The surface covered by the binder is a largely helical patch of the divalent-cation tolerance protein CutA from Insolitispirillum peregrinum, where nonpolar side chains lie among polar and charged ones. The binder is a nanobody of 112 residues. Structures were modelled, and the effect of each change on binding was assessed by computation, not measured.

Target sequence: MSRQTETDVQILYCTAADQQQALAIGQSLVDARLAACVNILGPMTSIYRWEDKTETSVEVAFIVKTTTECVDLAISLIKNMHSYELPCIVTVPVSGGCGDFLSWIRQSVAR

Starting nanobody: EVQLVESGGGLVQAGGSLRLSCVASGITLENNLLAWYRQPPGNERDWVATILDDLSKIADSVKGRFTVSRDNAKNTLYLQMNSLEPEDTATYYCWDVQNDIWGQGTLVTVSS

Computed backbone of the complex, before any changes:
């Protein structure tokens, strides 16, 4: 286990308007080697406030597995392809994990 | 018709410089994820550089020697290659990732 609080591996938690958008974004991220993989978790119900109203909608959540060096380009690609003007894209640093899997992530992205 | 056309390749001595261009027609490159790849003789294509808006990433093997840029007014992607080495000999391709369109390539030969 690293003595640092985190590795160079990052998870992006993201939402999309539907499955088709999530697939398109995920495919582009992996093809461009900005992500090692993308997990599409499927439909979910979102509850949020927007313009002084509480809204409920059906969206798709997806997770991007990548490295710190790729995060900025990955975020920019997701924003560029997204239908929302304010899409959910947040990073979660990975503090550790299975060494072989973390290494596979590093080897799968542009470096 | 949509196409990407690379130019600027050729024969250069080690230590020299070349500037590659990739001109797009039928599509606009602005706001698209763009990349340079190279294929050394007898080998697979290797990633060289990627650019989106004002963000870019350069492969470790050429970092400090190569620079990627674009000119949106000319609808052109560039690769500036400095301090060229024989190992940089390859066919260089541009790729519009979002439209999944590749150029036909331009050959760079670096002689010792």
């Amino acid at each position: 286990m690293s003595r640092q609080t985190e590795t160079d591996v990052q998870i992006l938690y993201c939402t999309a308007a539907d499955q088709q958008q999530a697939l398109a974004i995920g495919q582009s991220l992996v093809d461009a080697r900005l992500a090692a993989c993308v997990n599409i978790l499927g439909p979910m119900t979102s509850i949020y406030r927007w313009e002084d109203k509480t809204e409920t909608s059906v969206e798709v959540a997806f997770i991007v597995k990548t490295t710190t060096e790729c995060v900025d380009l990955a975020i920019s690609l997701i924003k560029n392809m997204h239908s929302y003007e304010l899409p959910c894209i947040v990073t979660v640093p990975v503090s550790g994990g299975c060494g072989d899997f973390l290494s596979w992530i590093r080897q799968s992205v542009a470096r | 018709e949509v196409q990407l056309v690379e130019s600027g390749g050729g024969l250069v001595q080690a230590g020299g410089s070349l500037r590659l261009s990739c001109v797009a027609s039928g599509i606009t490159l602005e706001n698209n994820l763009l990349a340079w790849y190279r294929q050394p003789p007898g080998n697979e294509r290797d990633w060289v550089a990627t650019i989106l808006d004002d963000l870019s990433k350069i492969a470790d093997s050429v970092k400090g020697r190569f620079t990627v840029s674009r000119d949106n007014a000319k609808n052109t992607l560039y690769l500036q290659m400095n301090s060229l080495e024989p190992e940089d000999t390859a066919t260089y391709y541009c790729w519009d990732v979002q439209n999944d369109i590749w150029g036909q390539g331009t050959l760079v030969t670096v002689s010792s």

Residues are numbered sequentially along each chain, not by an antibody scheme. On the target, the patch includes S28, D31 and A32 in one helical stretch, E69, C70, D72, L73, S76, L77 and N80 in another, and V109 and A110 in a third, with R33, L34 and R111 in loops. All mutations were made in the nanobody, and each candidate was built from and compared with the current lead. At the outset this was the starting design, which could not be placed on the target with confidence.

The first candidate carried K57R/A59E in CDR2, keeping one positive charge and adding a negative one. Neither original residue had known contacts. The pair was predicted to be neutral, and the lead was unchanged. The binder's placement remained uncertain, so no interaction could be assigned to either side chain.

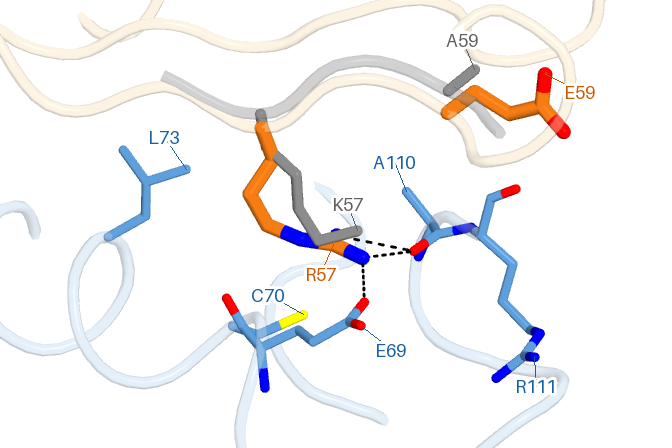
K57R/A59E with target E69, C70, L73, A110 and R111; in the close-ups, old side chains are gray, new ones orange and target residues blue. Only one of the repeated predictions is pictured each time, with dashes for its possible hydrogen bonds; some don't hold up in repeat predictions, and the text doesn't count them.

L33F/S56Y introduced aromatic rings into CDR1 and CDR2, again at positions with no established partners. This candidate was predicted to bind more weakly. The added bulk brought no reliable pose, and the loss could not be traced to either mutation.

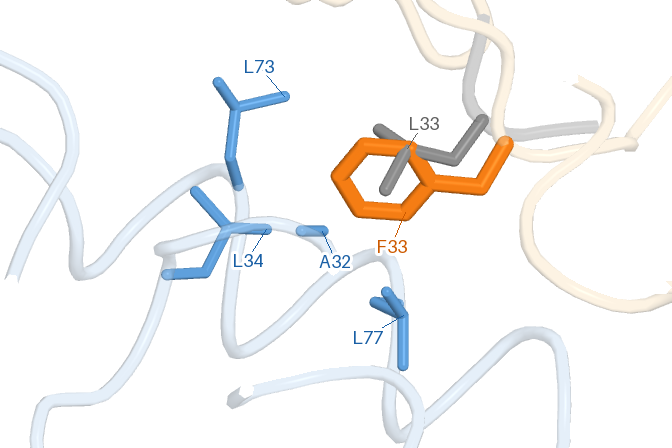
L33F with target A32, L34, L73 and L77.

L55F/V97T enlarged a CDR2 leucine and replaced a CDR3 valine with a polar residue of similar shape. What the originals touched was unknown. The combination was predicted to be deleterious, and the model was too uncertain to show why.

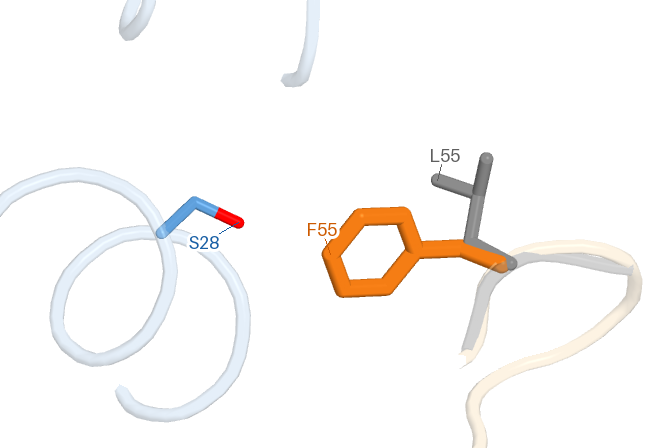
L55F near target S28, with the old binder laid onto the new pose.

In S56I/A59D, two small CDR2 residues without defined contacts became a branched hydrocarbon and an acid. The mutations were predicted to diminish binding. Once more, no dependable interface emerged to explain the result.

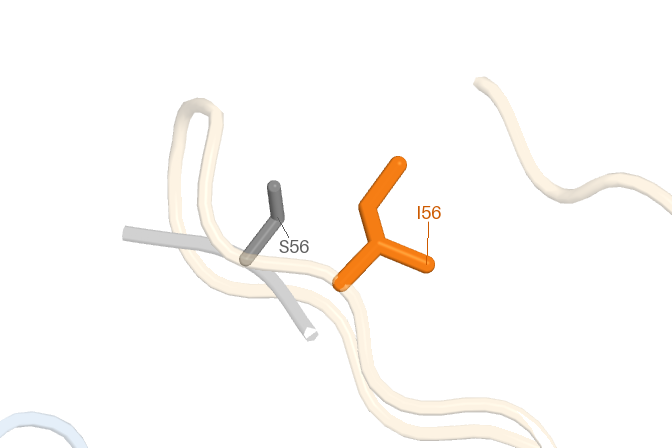
S56I, with no target residue close enough to be drawn.

L33A/D53N shortened the CDR1 leucine and removed a negative charge from CDR2, neither residue having an assigned partner. Predicted binding stayed about the same, and the starting design remained the lead. With the pose still unresolved, this said little about what either position would need in a complex.

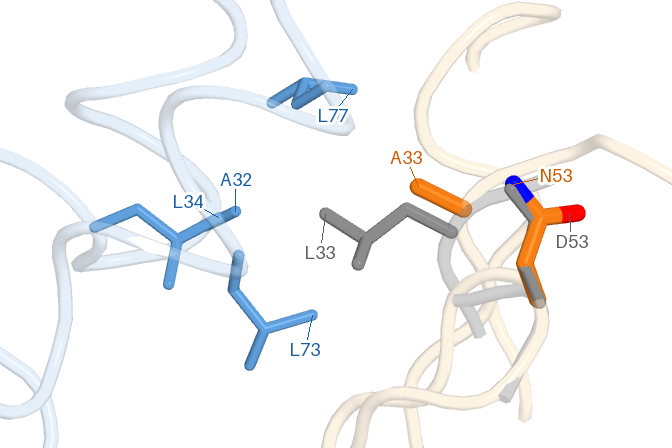
L33A/D53N with target A32, L34, L73 and L77.

L33Q put a polar amide in place of the same leucine, whose contacts were still undefined. It was predicted to weaken binding. The binder again lacked a credible placement, leaving the cause open.

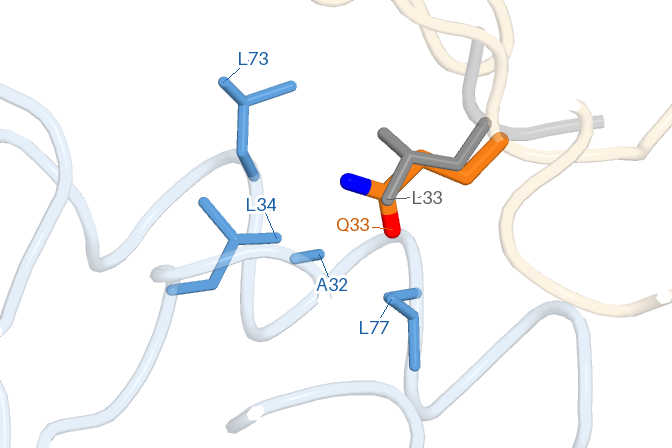
L33Q with target A32, L34, L73 and L77.

T50Q/I58L lengthened a polar side chain in CDR2 and exchanged an isoleucine for its isomer. Neither T50 nor I58 had known contacts. The pair was predicted to be beneficial, and the candidate became the current lead. The binder now had a defined pose, in which Q50 formed a hydrogen bond to the backbone of target A32, while L58 made no persistent contact. Glutamine may reach a backbone group that threonine cannot, although an indirect contribution from L58 could not be excluded.

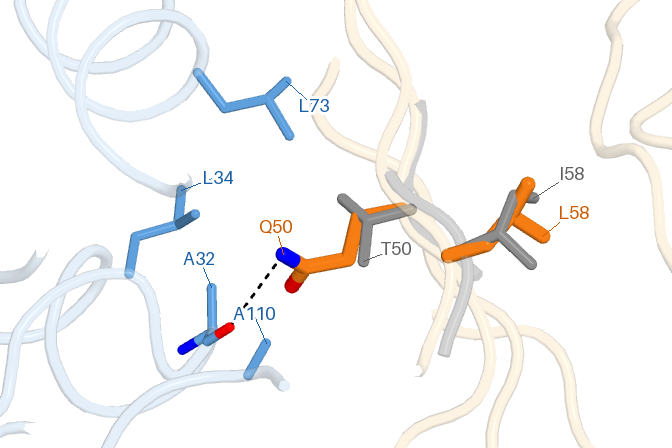
T50Q/I58L with target A32, L34, L73 and A110.

K57R was then tested alone. In the current lead, K57 lay against target E69 and C70, formed a salt bridge with E69 and hydrogen-bonded to the backbone of A110. The mutation was predicted to boost binding and was carried forward. R57 formed hydrogen bonds to the backbones of both E69 and A110 and packed against E69, C70 and L73; binder Q50 also gained contact with target L34. The broad guanidinium group of arginine can donate hydrogen bonds in several directions, which probably suited these backbone acceptors better than the single amino group of lysine.

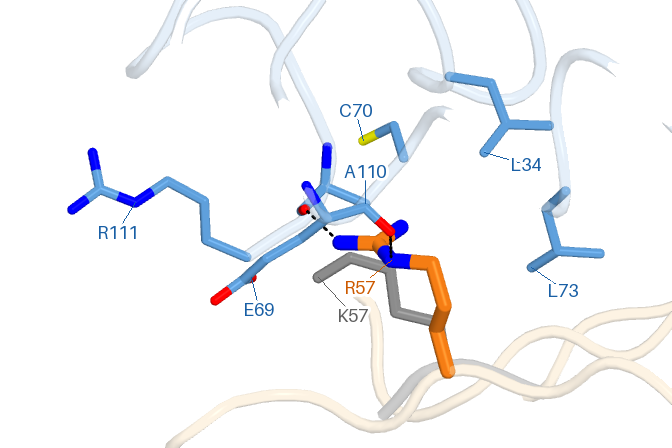
K57R with target L34, E69, C70, L73, A110 and R111.

L52G/L55I altered two CDR2 leucines that rested on one target helix, L52 against S76, L77 and N80, and L55 against D72 and L73. The candidate was predicted to bind far more weakly, and it no longer had a reliable pose. Glycine removes the side chain and loosens the backbone, while isoleucine moves the branch closer to the main chain. Either could have spoiled the fit against the helix.

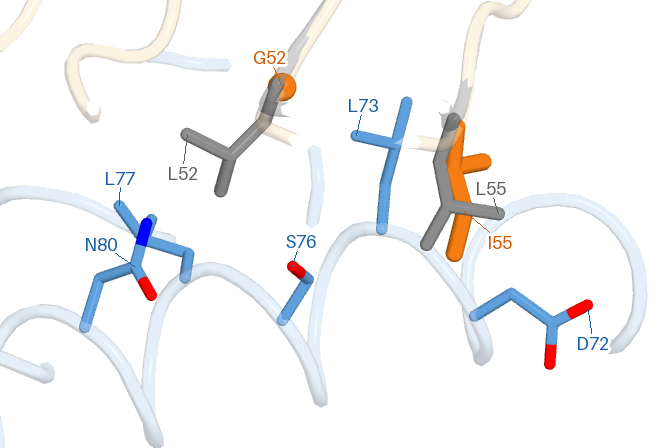
L52G/L55I with target D72, L73, S76, L77 and N80, the variant laid onto the earlier design's pose.

D53E/S56D lengthened one CDR2 acid and added another. D53 had formed a hydrogen bond with target N80, whereas S56 only grazed L73. The mutations were predicted to be neutral and were not retained. E53 merely brushed S76 and N80, D56 stayed at the margin of L73, and a main-chain hydrogen bond between binder D60 and target R111 disappeared. Neither lost bond appeared essential, perhaps because water competes well for such bonds at the rim of an interface.

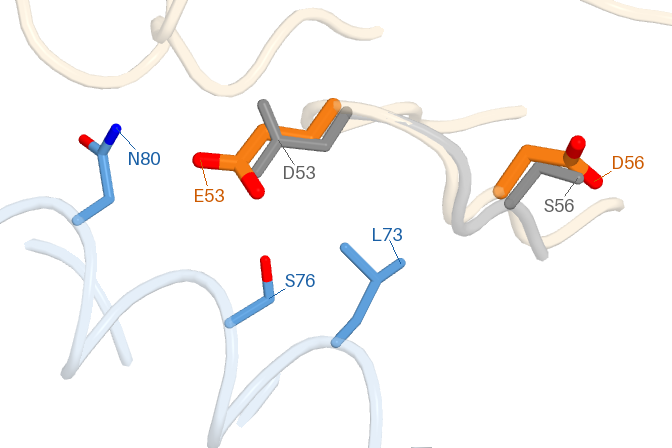
D53E/S56D with target L73, S76 and N80.

L52M replaced the leucine lying on target S76, L77 and N80 with an unbranched, more flexible side chain. It was predicted to leave binding much as it was, so the lead stood. M52 covered the same residues. Binder Q98 gained a hydrogen bond to target N80, while the main-chain bond from binder D60 to target R111 was lost. Methionine, similar to leucine in size and nonpolar character, seemed able to do the same job.

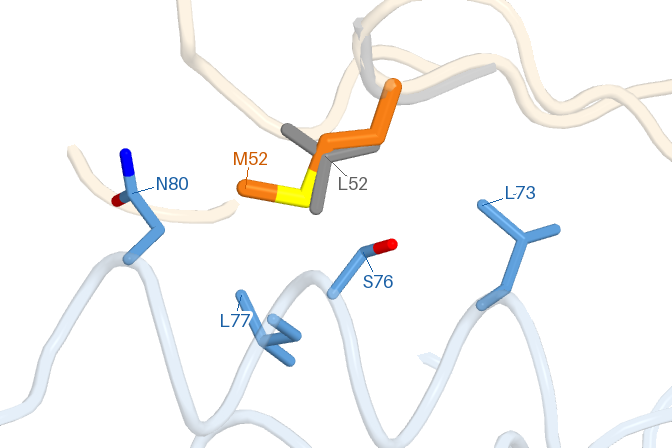
L52M with target L73, S76, L77 and N80.

Q50T/S56T restored the original threonine at position 50 and added a methyl group at 56. Q50 had been hydrogen-bonded to the backbone of target A32 and in contact with L34 and L73, while S56 had only a glancing contact with L73. This pair was predicted to be strongly deleterious. T50 retained L73 but reached neither A32 nor L34, and T56 remained peripheral. The contacts pointed to the loss of glutamine as the likelier cause, consistent with the earlier gain from T50Q/I58L, though position 50 was never changed alone.

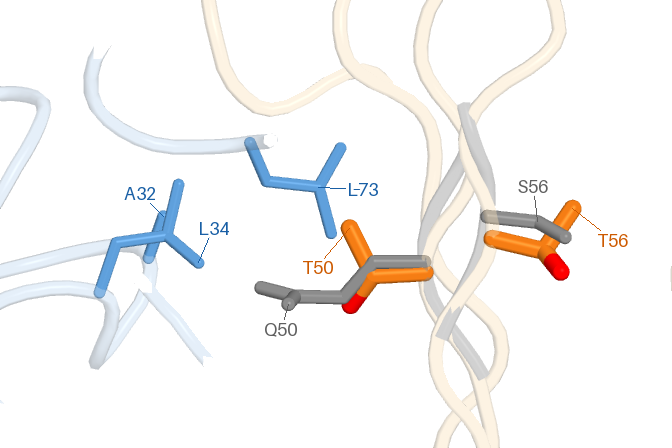
Q50T/S56T with target A32, L34 and L73.

V97L extended a CDR3 side chain that packed against target A32. The candidate was predicted to bind more tightly and became the current lead. L97 kept A32 and also reached S28 and L77. Elsewhere, binder L33 met target A32 and binder L52 met target L73, although binder Q98 lost its contact with L77. The extra carbon apparently let leucine span two helical stretches of the target and bury more nonpolar surface.

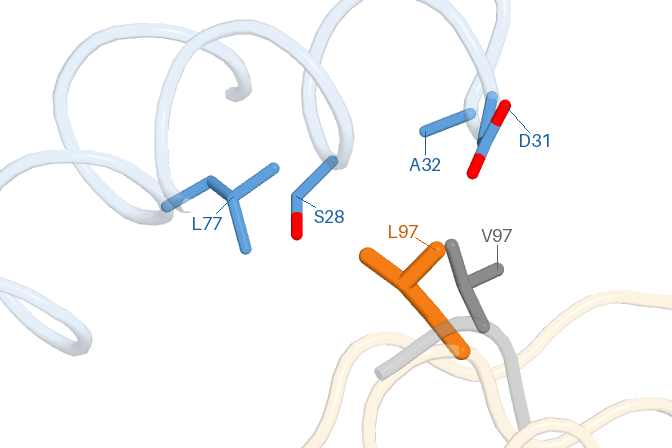
V97L with target S28, D31, A32 and L77.

L97Y enlarged the same side chain further, replacing the leucine that touched target S28, A32 and L77. Tyrosine was predicted to diminish binding. It lay against D31 and A32 but gave up S28 and L77, and binder W95 lost its own contacts with D31 and A32. The ring was probably too large for the space leucine had filled, and took over its neighbour's place instead.

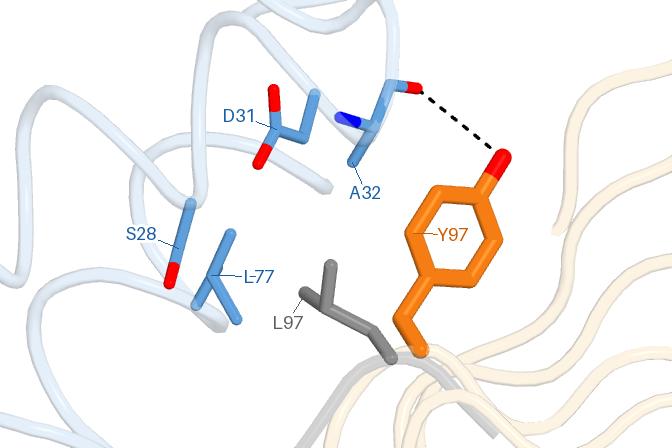
L97Y with target S28, D31, A32 and L77.

L52R placed a positive charge where leucine packed on target L73, S76 and L77. A large fall in binding was predicted. The binder adopted a different pose, with R52 lying against target A32 and hydrogen-bonding to its backbone. Burying a charge against leucines is costly, which may explain why the original arrangement was abandoned. The new hydrogen bond evidently did not compensate.

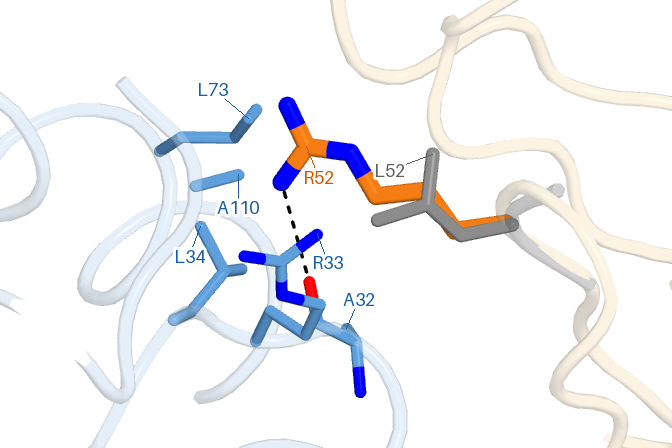
L52R with target A32, R33, L34, L73 and A110, the old binder laid onto the new pose.

L52M/A59E combined two mutations seen earlier in other backgrounds. In the current lead, L52 rested on target L73, S76 and L77, and A59 made only slight contact with R111. Together they were predicted to be beneficial, and this candidate took over as lead. M52 packed on S76, L77 and N80, while E59 just brushed A110. Binder R57 now hydrogen-bonded to the backbones of target R33 and V109, giving up its bond to A110 and its packing on L73. Binder Q98 gained a hydrogen bond to N80, and binder W47 lost contact with R111. The benefit may have come from this wider adjustment of the interface. It could not be credited to one mutation, since L52M alone had been neutral only in a lead that still carried V97.

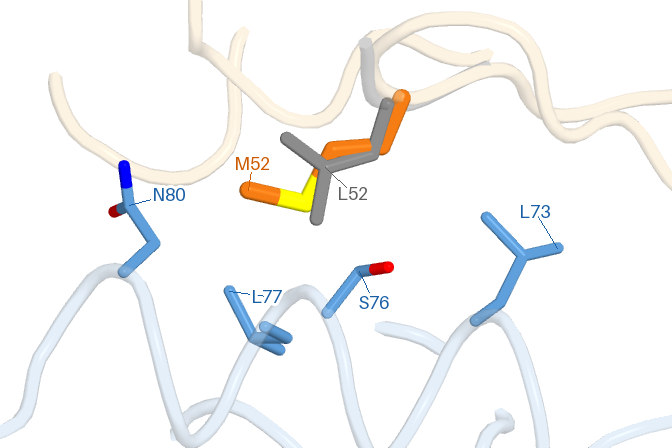
L52M with target L73, S76, L77 and N80.

L33I changed the branching of the CDR1 leucine that contacted target A32. The mutation was predicted to diminish binding sharply, and the complex could no longer be modelled with confidence. Isoleucine is just as nonpolar, so its branch next to the backbone may have disturbed the loop or neighbouring side chains. The modest contact with A32 did not by itself explain so large an effect.

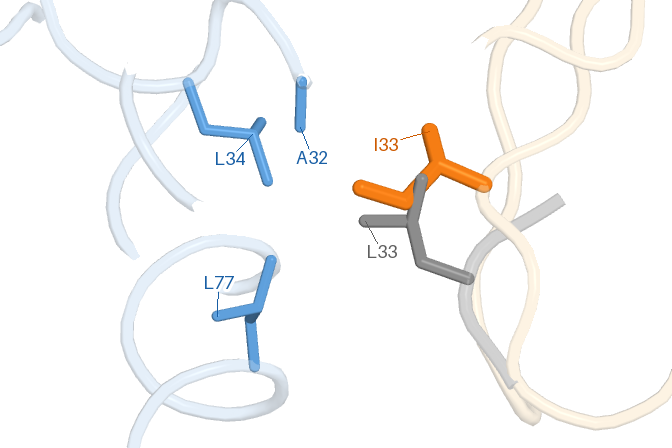
L33I with target A32, L34 and L77.

M52F/R57V replaced the methionine covering target S76, L77 and N80, along with the arginine that packed on E69 and C70 and bonded to the backbones of R33 and V109. The pair was predicted to be highly deleterious, and no trustworthy pose remained. Valine cannot supply arginine's reach or hydrogen bonds, and a rigid ring may fit poorly at position 52, but their effects were not separated.

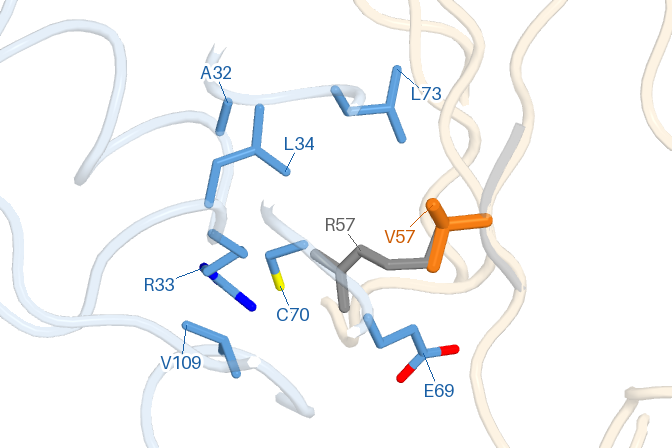
R57V with target A32, R33, L34, E69, C70, L73 and V109, the variant laid onto the earlier design's pose.

The best design overall was the lead produced by L52M/A59E, which differed from the start by T50Q/L52M/K57R/I58L/A59E/V97L. It was predicted to bind far more tightly than the starting nanobody, and its interface was modelled with confidence.

Final nanobody: EVQLVESGGGLVQAGGSLRLSCVASGITLENNLLAWYRQPPGNERDWVAQIMDDLSRLEDSVKGRFTVSRDNAKNTLYLQMNSLEPEDTATYYCWDLQNDIWGQGTLVTVSS

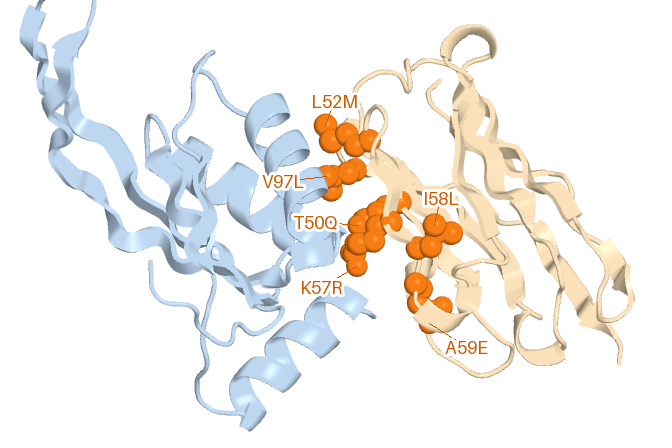
The whole final complex, with the target pale blue, the binder pale orange and side chains that differ from the start shown as orange spheres.

On this target, the predictions favored medium-sized nonpolar side chains over the helices, together with long polar ones able to reach the backbone. Binder position 52 suited leucine or methionine against target S76, L77 and N80, with binder L55 beside it on D72 and L73. At position 97, leucine bridged target S28 and L77 and did better than valine or tyrosine, leaving room for binder W95 on D31 and A32. Binder L33 was best left on A32. The favored hydrogen-bonding residues were glutamine at 50, directed at the backbone of target A32, and arginine at 57, directed at those of R33 and V109.

Around this core, binder N31 and Q98 hydrogen-bonded to target N80. The framework added packing of W47 on target A110 and salt bridges from D46 to target R111 and from K63 to target E69, although binder D60 sat close to the like charge of E69. None of these binder residues was mutated, so their importance remained untested. Positions 53 and 56 tolerated acids without predicted gain. The predictions argued against arginine at 52, tyrosine at 97 and isoleucine at 33 and, less directly because the evidence came from paired mutations, against glycine or phenylalanine at 52 and shorter side chains at 50 or 57.